Shaping a nanobody against a DUF982 domain-containing protein

The target, from Alphaproteobacteria: MKSKLWNSPIRIENPETGMVRTVKTVREAKTVLDRFWPDYHGSQHHLAEQVCDEALKGKSRPSEARRAFIAAAVEAHFHIH

The starting nanobody: QVQLVESGGGLVQAGGSLRLSCAASGFTSNVRAMRWYRQAPGKEREWVAAIKVKGGETYYADSVKGRFTISRDNAKNTVYLQMNSLKPEDTAVYYCNVATKIGKGSYSNYWGQGTQVTVSA

Predicted structure:
Amino acid sequence: MKSKLWNSPIRIENPETGMVRTVKTVREAKTVLDRFWPDYHGSQHHLAEQVCDEALKGKSRPSEARRAFIAAAVEAHFHIH
Amino acid sequence: QVQLVESGGGLVQAGGSLRLSCAASGFTSNVRAMRWYRQAPGKEREWVAAIKVKGGETYYADSVKGRFTISRDNAKNTVYLQMNSLKPEDTAVYYCNVATKIGKGSYSNYWGQGTQVTVSA
Repeated sequence: MKSKLWNSPIRIENPETGMVRTVKTVREAKTVLDRFWPDYHGSQHHLAEQVCDEALKGKSRPSEARRAFIAAAVEAHFHIH
Repeated sequence: QVQLVESGGGLVQAGGSLRLSCAASGFTSNVRAMRWYRQAPGKEREWVAAIKVKGGETYYADSVKGRFTISRDNAKNTVYLQMNSLKPEDTAVYYCNVATKIGKGSYSNYWGQGTQVTVSA
């Protein structure tokens, strides 16, 4: 089982590329933040990277990483289901 | 002022190939990505592929990965979709789309009129 699985997956659409992804885990969220983010990296993006890294190391709860990821996606204008 | 004109659609047998083109005109230097979408009858429009203007990175839907290739001619402001190993389920109207940056994280979308692709069994 993938560690750090979220109860409720997030379906997001990148505003620059249009690419749609379903994000189910902290590791998947970290991948999106690192490799599939639009060309705008605001303060919520930086915080989400930090919180996701801490969650992957067991230093914070996966739910906190999920919340931080949503805040970053909202800041970057992803379409969220 | 802005125009997107798709071409290259048609009727092809399964296993065949088509190359779609989209000529973009009237756009400013704020174009960030060029994309292809498709819509089959009775279905929602589906994202197919994208290419970033800067760096040229390409992205594909899982259903077309390995069969379709998006590319761009910088000099002509034209985007292409090479479609190989076509299947009947690829039958759709294919739309060109351009994303222009209008602010931090904000984009405007421009759509072409579409070109029909029909893949017969």

The site centers on the target's loop of Pro15, Glu16 and Thr17, flanked by strand residues including Gly18 and Met19. A second loop supplies Phe36, Asp39 and Tyr40, and Ala76 and His77 lie nearby. All structures and binding outcomes here come from computation, and none has been measured.

Each step makes one replacement in the current lead, which is initially the starting nanobody. Numbering is sequential along each chain and follows no antibody scheme. CDR1, CDR2 and CDR3 are the nanobody's binding loops.

Step 1 puts arginine in place of Lys101, a CDR3 residue that grazes the target's Asp39. Is this variant predicted to bind worse than the current lead?

Result: No, they are comparable, and the lead stays. Arginine also just grazes Asp39, so exchanging positive side chains at this fringe seems to matter little.

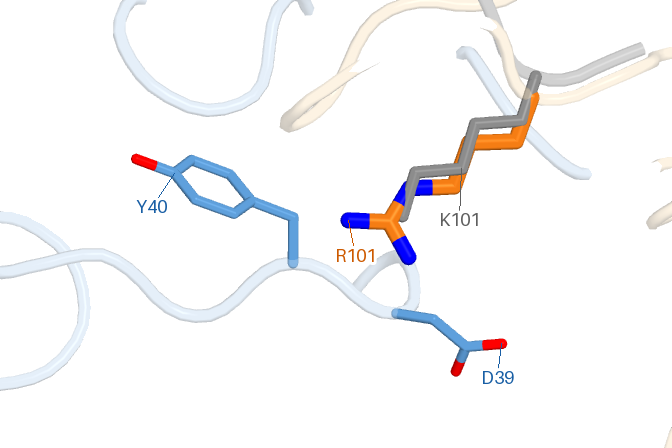
Arginine in place of Lys101 near the target's Asp39 and Tyr40, with the old side chain gray, the new one orange and target residues blue. Throughout, dashed lines are the polar contacts of just the one model drawn; the text counts only contacts that most of the models share.

Step 2 tries tyrosine in place of Arg32. This CDR1 arginine rests against the target's Glu16 and forms a salt bridge with its Asp39. Is the variant modelled as a poorer binder?

Result: Yes, a far poorer one, and it is dropped. No reliable binding arrangement emerges. A neutral ring probably cannot substitute for a positive charge beside two acidic residues.

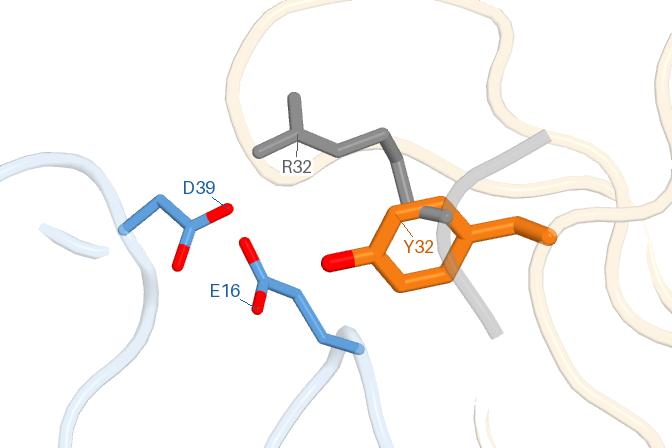
Tyrosine in place of Arg32, with the target's Glu16 and Asp39.

Step 3 has serine in place of Arg35, in CDR1. The arginine hydrogen-bonds to the backbone of the target's Pro15 and Glu16 and lies against Thr17. What does this do to the complex's predicted strength?

Result: It weakens it greatly, so arginine stays. The variant cannot be placed on the target with confidence. Serine is probably too short to reach those backbone oxygens.

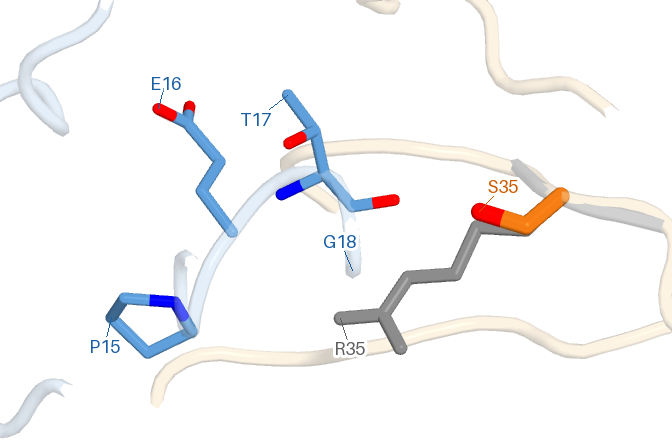
Serine in place of Arg35, overlaid on the earlier pose beside target residues Pro15 to Gly18.

Step 4 uses aspartate in place of Tyr107, whose CDR3 ring lies against the target's Pro15 and Glu16. Would predicted binding suffer?

Result: Yes, it would, and the lead is unchanged. Aspartate makes no lasting target contact, and the binder's Lys104 leaves the target's Tyr40. The binder's Ile102 now meets Pro15 and Glu16, and its Lys52 pairs with the target's Asp39, but these gains apparently cannot offset the missing ring.

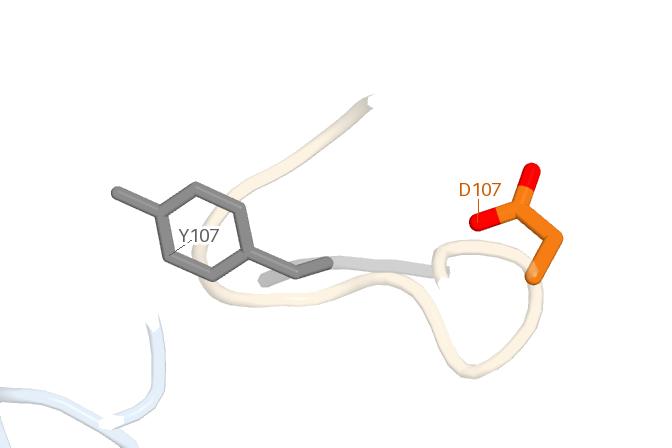
Aspartate in place of Tyr107, with the old binder overlaid on the new pose.

Step 5 puts valine in place of Ala99, a CDR3 residue that brushes the target's Glu16. Is the variant expected to bind worse than the current lead?

Result: No, it binds better in the prediction and becomes the current lead. Valine lightly touches both Pro15 and Glu16. The binder's Arg32 gains a salt bridge and its Tyr107 a hydrogen bond, both to Glu16, and its Lys52 pairs with the target's Asp39, although Arg35 loses its bond to the Pro15 backbone. The small branched side chain may fill a gap and settle its neighbors around the target loop.

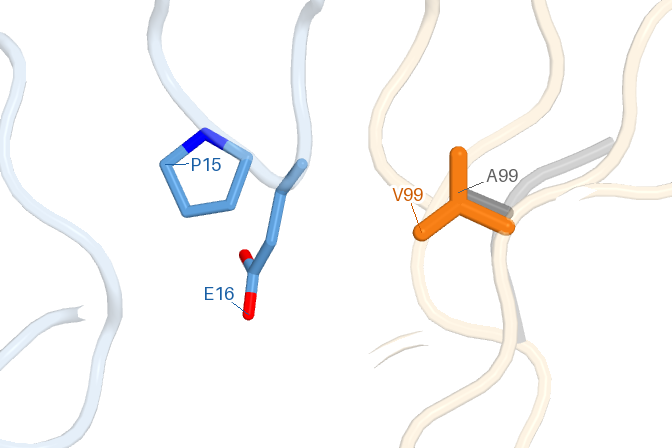
Valine in place of Ala99, with the target's Pro15 and Glu16.

Step 6 tries proline in place of Gly105, in CDR3, where glycine skims the target's His77. Is this variant a poorer binder in the prediction?

Result: No, an equivalent one, and glycine is kept. Proline nestles against the target's Ala76 and His77, while the binder's Lys52 loses its salt bridge to Asp39. The gain and loss may cancel, or both may be minor.

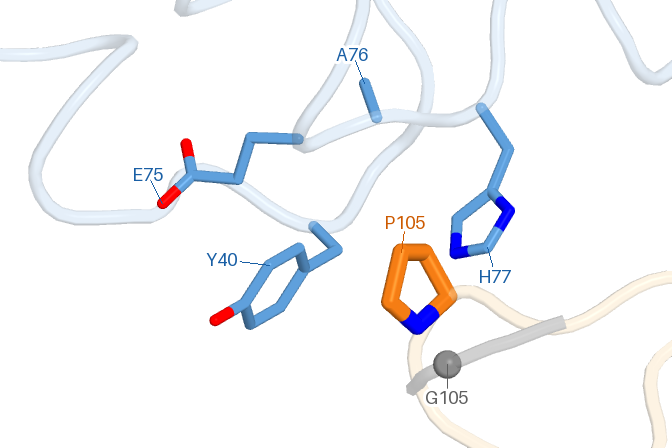
Proline in place of Gly105 near the target's Tyr40, Ala76 and His77, with the old binder overlaid on the new pose.

Step 7 has histidine in place of Lys52. This CDR2 lysine lies along the target's Thr17 and pairs with its Asp39. What happens to the computed strength of the complex?

Result: It falls sharply, and the variant is set aside. No dependable pose is found. A rigid, polar ring may fit poorly where lysine's flexible hydrocarbon stem meets Thr17.

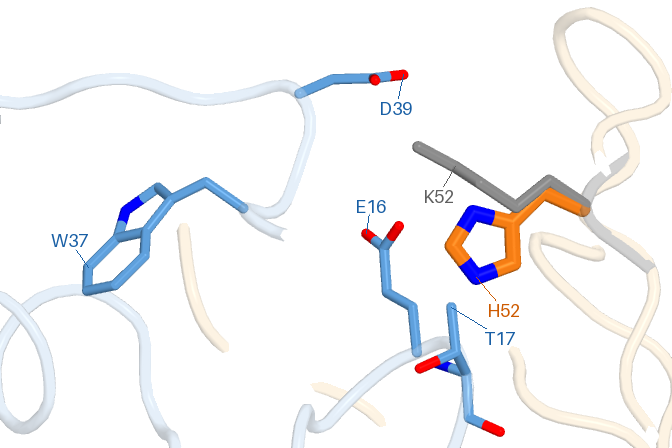
Histidine in place of Lys52, overlaid on the earlier pose with the target's Glu16, Thr17 and Asp39.

Step 8 uses leucine in place of Lys52, whose target partners are still Thr17 and Asp39. Would modelled binding suffer?

Result: No, it would actually improve, and this becomes the current lead. Leucine keeps the Thr17 contact and the binder's Lys54 takes over the salt bridge to Asp39, while its Tyr59 loses touch with the target's Phe36. Position 52 therefore seems to need nonpolar bulk against threonine's methyl group more than it needs a charge.

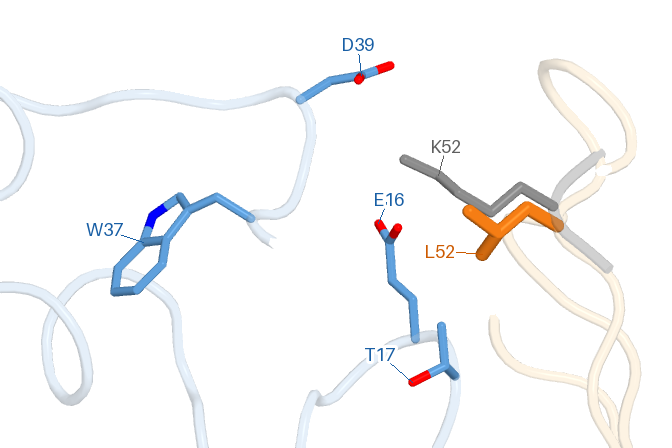
Leucine in place of Lys52, with the target's Glu16, Thr17 and Asp39.

Step 9 puts phenylalanine in place of Tyr107, which now touches the target's Pro15, Glu16 and His77 and hydrogen-bonds to Glu16. Is the variant predicted to be worse at binding?

Result: Yes, worse, so tyrosine stays. Phenylalanine touches the same residues but lacks the hydroxyl, which points to the lost hydrogen bond as the cause.

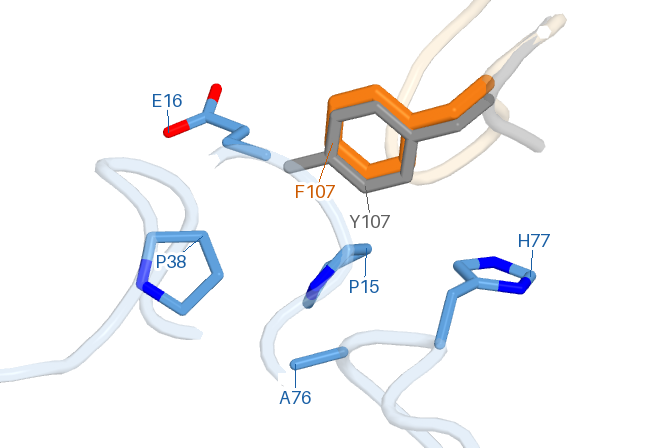
Phenylalanine in place of Tyr107, with the target's Pro15, Glu16 and His77.

Step 10 tries aspartate in place of Leu52, which sits against the target's Thr17. Is the variant expected to be a poorer binder than the current lead?

Result: Yes, far poorer, and it is discarded. Aspartate holds no stable target contact, though the binder's Tyr59 picks up the target's Met19. A short acidic group likely offers Thr17 little nonpolar surface and may be repelled by Glu16 and Asp39.

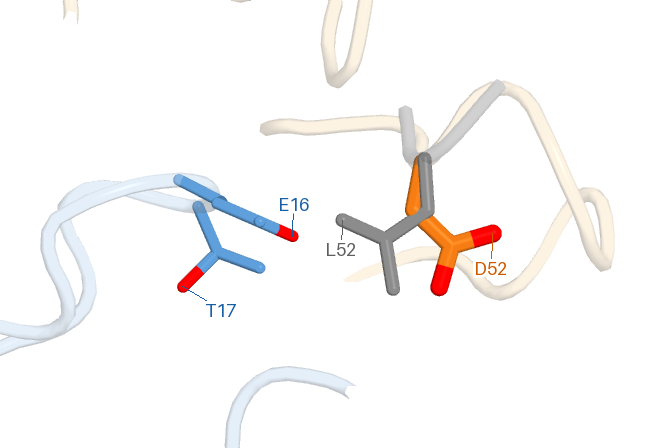
Aspartate in place of Leu52, with the target's Glu16 and Thr17.

Step 11 has alanine in place of Val99, which lightly touches the target's Pro15 and Glu16. What does this do to the complex's modelled strength?

Result: It weakens it greatly, and valine is retained. Alanine brushes only Glu16. The binder's Ala33 contact and Tyr107 hydrogen bond with Glu16 disappear, as does the bridge from its Lys54 to Asp39. Its Arg35 regains the Pro15 backbone and Leu52 reaches Glu16, without making up the difference. As in step 5, valine appears to act through its neighbors.

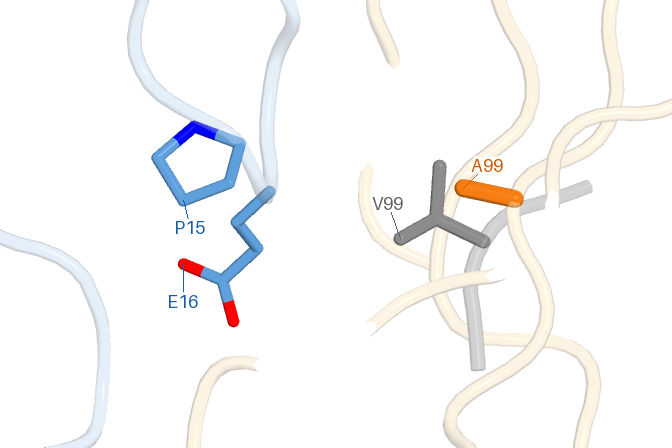
Alanine in place of Val99, with the target's Pro15 and Glu16.

Step 12 uses arginine in place of Ser106, a CDR3 residue in faint contact with the target's His77. Would predicted binding suffer?

Result: Yes, it would, and the lead stands. Arginine touches His77 just as faintly, while the binder's Ala33 loses contact with the target's Glu16. Its bulk or charge may disturb the fit, but the contacts give no clear explanation.

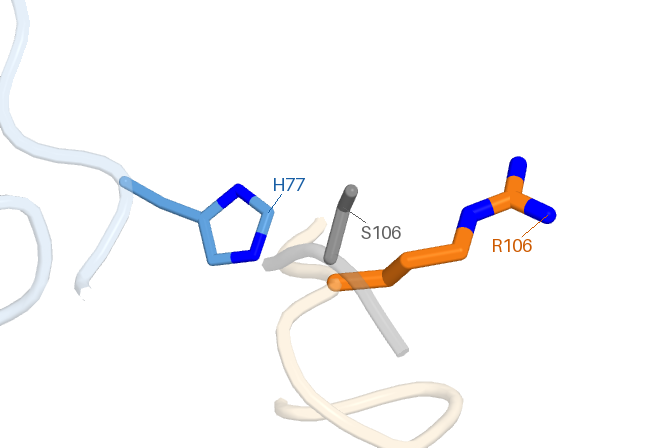
Arginine in place of Ser106, with the target's His77.

Step 13 puts isoleucine in place of Tyr59, a CDR2 residue resting on the target's Thr17. Is the variant computed to bind worse?

Result: Yes, far worse, so tyrosine remains. Isoleucine still meets Thr17, and only the contact between the binder's Ala33 and the target's Glu16 is lost. The broad ring may support the loop better, though the contacts hardly account for so large a drop.

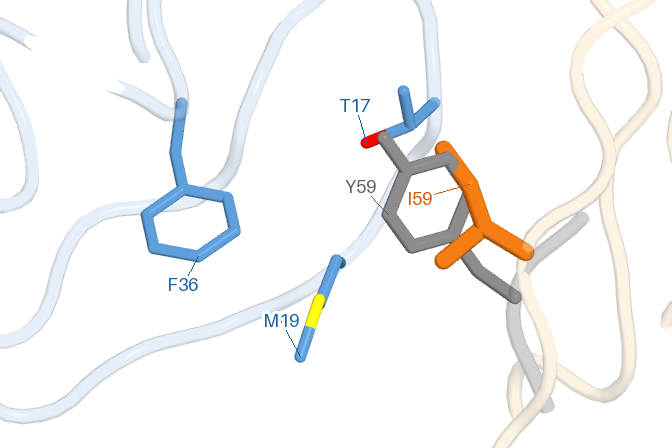
Isoleucine in place of Tyr59, with the target's Thr17, Met19 and Phe36.

Step 14 tries alanine in place of Leu52, the CDR2 neighbor of the target's Thr17. Is this variant predicted to be a poorer binder?

Result: Yes, far poorer, and leucine is kept. Alanine still touches Thr17, but the pose shifts. The binder's Arg35 abandons Glu16 and Thr17 for a salt bridge with the target's Glu13, and its Ala33 leaves Glu16. Its Trp47 and Ala50 gain the target's Val20 and Gly18, respectively. A methyl group seems too small to hold the loop in position.

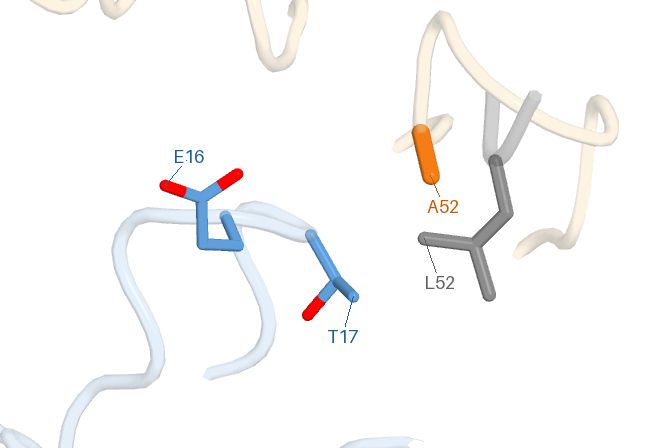
Alanine in place of Leu52, with the target's Glu16 and Thr17.

Step 15 has leucine in place of Arg35, which now hydrogen-bonds to the target's Glu16 backbone and lies against Thr17 and Gly18. What does this do to the complex's predicted strength?

Result: It weakens it severely, and the lead is unchanged. No convincing pose appears. Since both serine and leucine fare badly, the position probably needs arginine's reach and hydrogen-bond donors together.

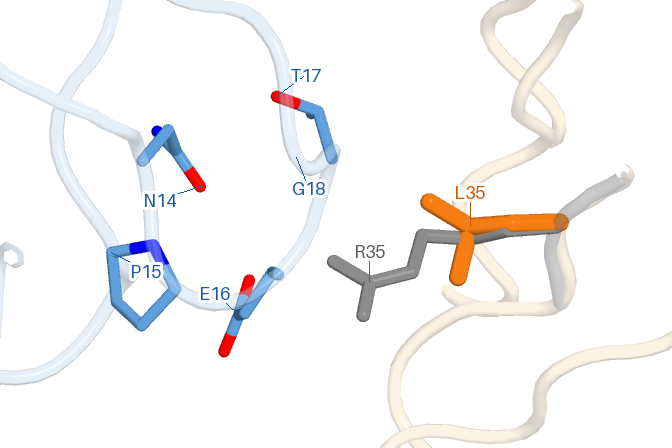
Leucine in place of Arg35, overlaid on the earlier pose beside target residues Asn14 to Gly18.

Step 16 uses methionine in place of Ala50, which sits against the target's Thr17 from CDR2. Would computed binding suffer?

Result: Yes, greatly, and alanine stays. The variant finds no trustworthy placement, probably because methionine occupies space that Thr17 needs.

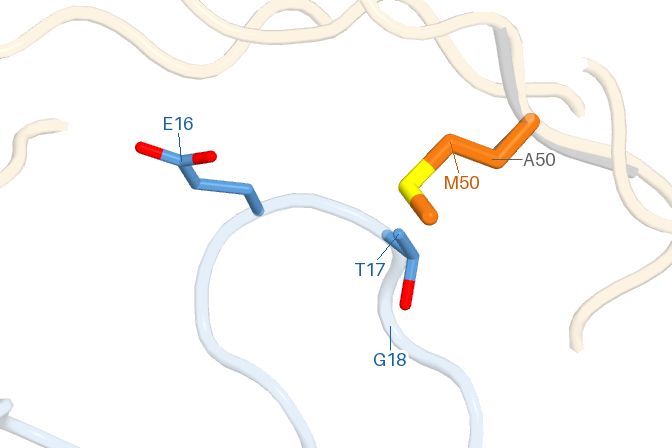
Methionine in place of Ala50, overlaid on the earlier pose with the target's Glu16, Thr17 and Gly18.

Step 17 puts alanine in place of Ser106, which grazes the target's His77. Is the variant expected to bind worse than the current lead?

Result: No, they are comparable, and serine is kept. Alanine grazes His77 too, suggesting that the hydroxyl contributes little.

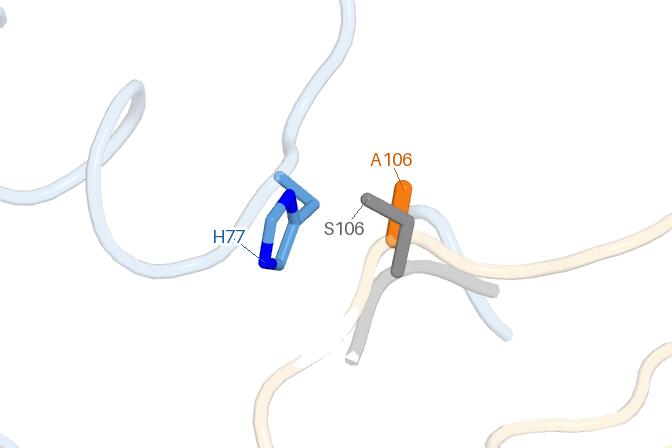
Alanine in place of Ser106, with the target's His77.

Step 18 tries aspartate in place of Ser106, again beside the target's His77. Is the variant modelled as a poorer binder?

Result: No, an equivalent one, so the lead stands. Aspartate hydrogen-bonds to His77 without a notable benefit, perhaps because a bond at the interface's edge merely replaces one to water.

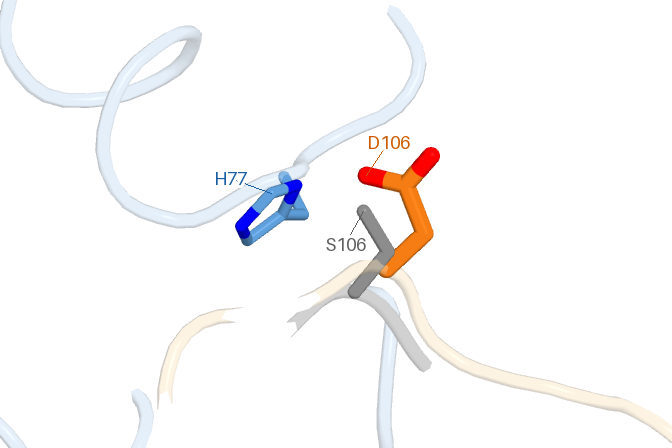
Aspartate in place of Ser106, with the target's His77.

Step 19 has histidine in place of Val99, which brushes the target's Pro15 and Glu16. What happens to the predicted strength of the complex?

Result: It drops steeply, and valine remains. No credible pose is found. A space that alanine seems to underfill is probably too tight or too nonpolar for histidine.

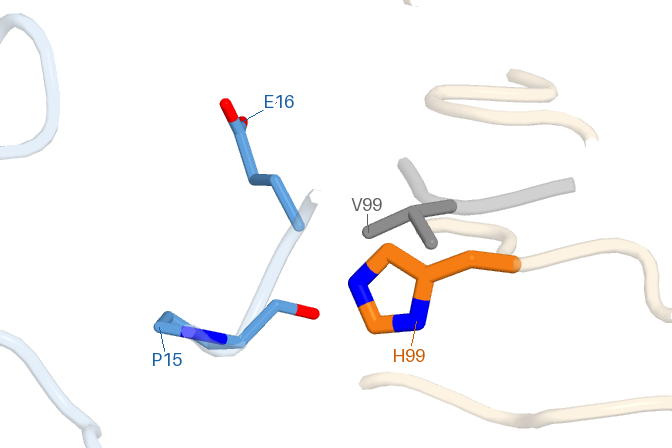
Histidine in place of Val99, with the target's Pro15 and Glu16.

The best design overall carries valine in place of Ala99 and leucine in place of Lys52. It is predicted to bind far better than the starting nanobody, with moderate confidence in its modelled interface.

Its sequence: QVQLVESGGGLVQAGGSLRLSCAASGFTSNVRAMRWYRQAPGKEREWVAAILVKGGETYYADSVKGRFTISRDNAKNTVYLQMNSLKPEDTAVYYCNVVTKIGKGSYSNYWGQGTQVTVSA

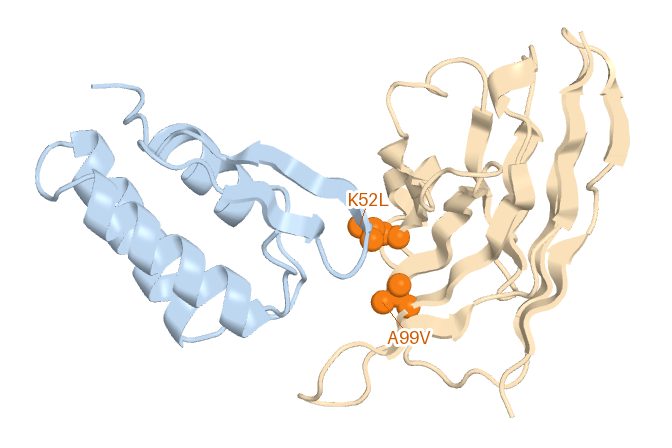
The final complex, with the target pale blue, the binder pale orange and the side chains that differ from the start as orange spheres.

The predictions favor a binder that closely surrounds the target's loop from Pro15 to Gly18. For Glu16, they favor the binder's Arg32 as a charge partner, Arg35 as a backbone hydrogen-bond donor, and Tyr107 with both ring and hydroxyl, supported by a compact, nonpolar valine at 99. For Thr17, they favor a small alanine at 50, a medium aliphatic leucine at 52 and tyrosine at 59. The binder's Ala33, framework Trp47 and Lys54 also contribute contacts, the lysine pairing with the target's Asp39, but their alternatives are untested.

The replacements tried at 101 and 105 are tolerated without predicted gain, as are small side chains at 106. The predictions argue against giving up either CDR1 arginine or the tyrosines at 59 and 107, enlarging 50, using alanine or histidine at 99, placing a tiny, acidic or ring-shaped side chain at 52, or putting arginine at 106.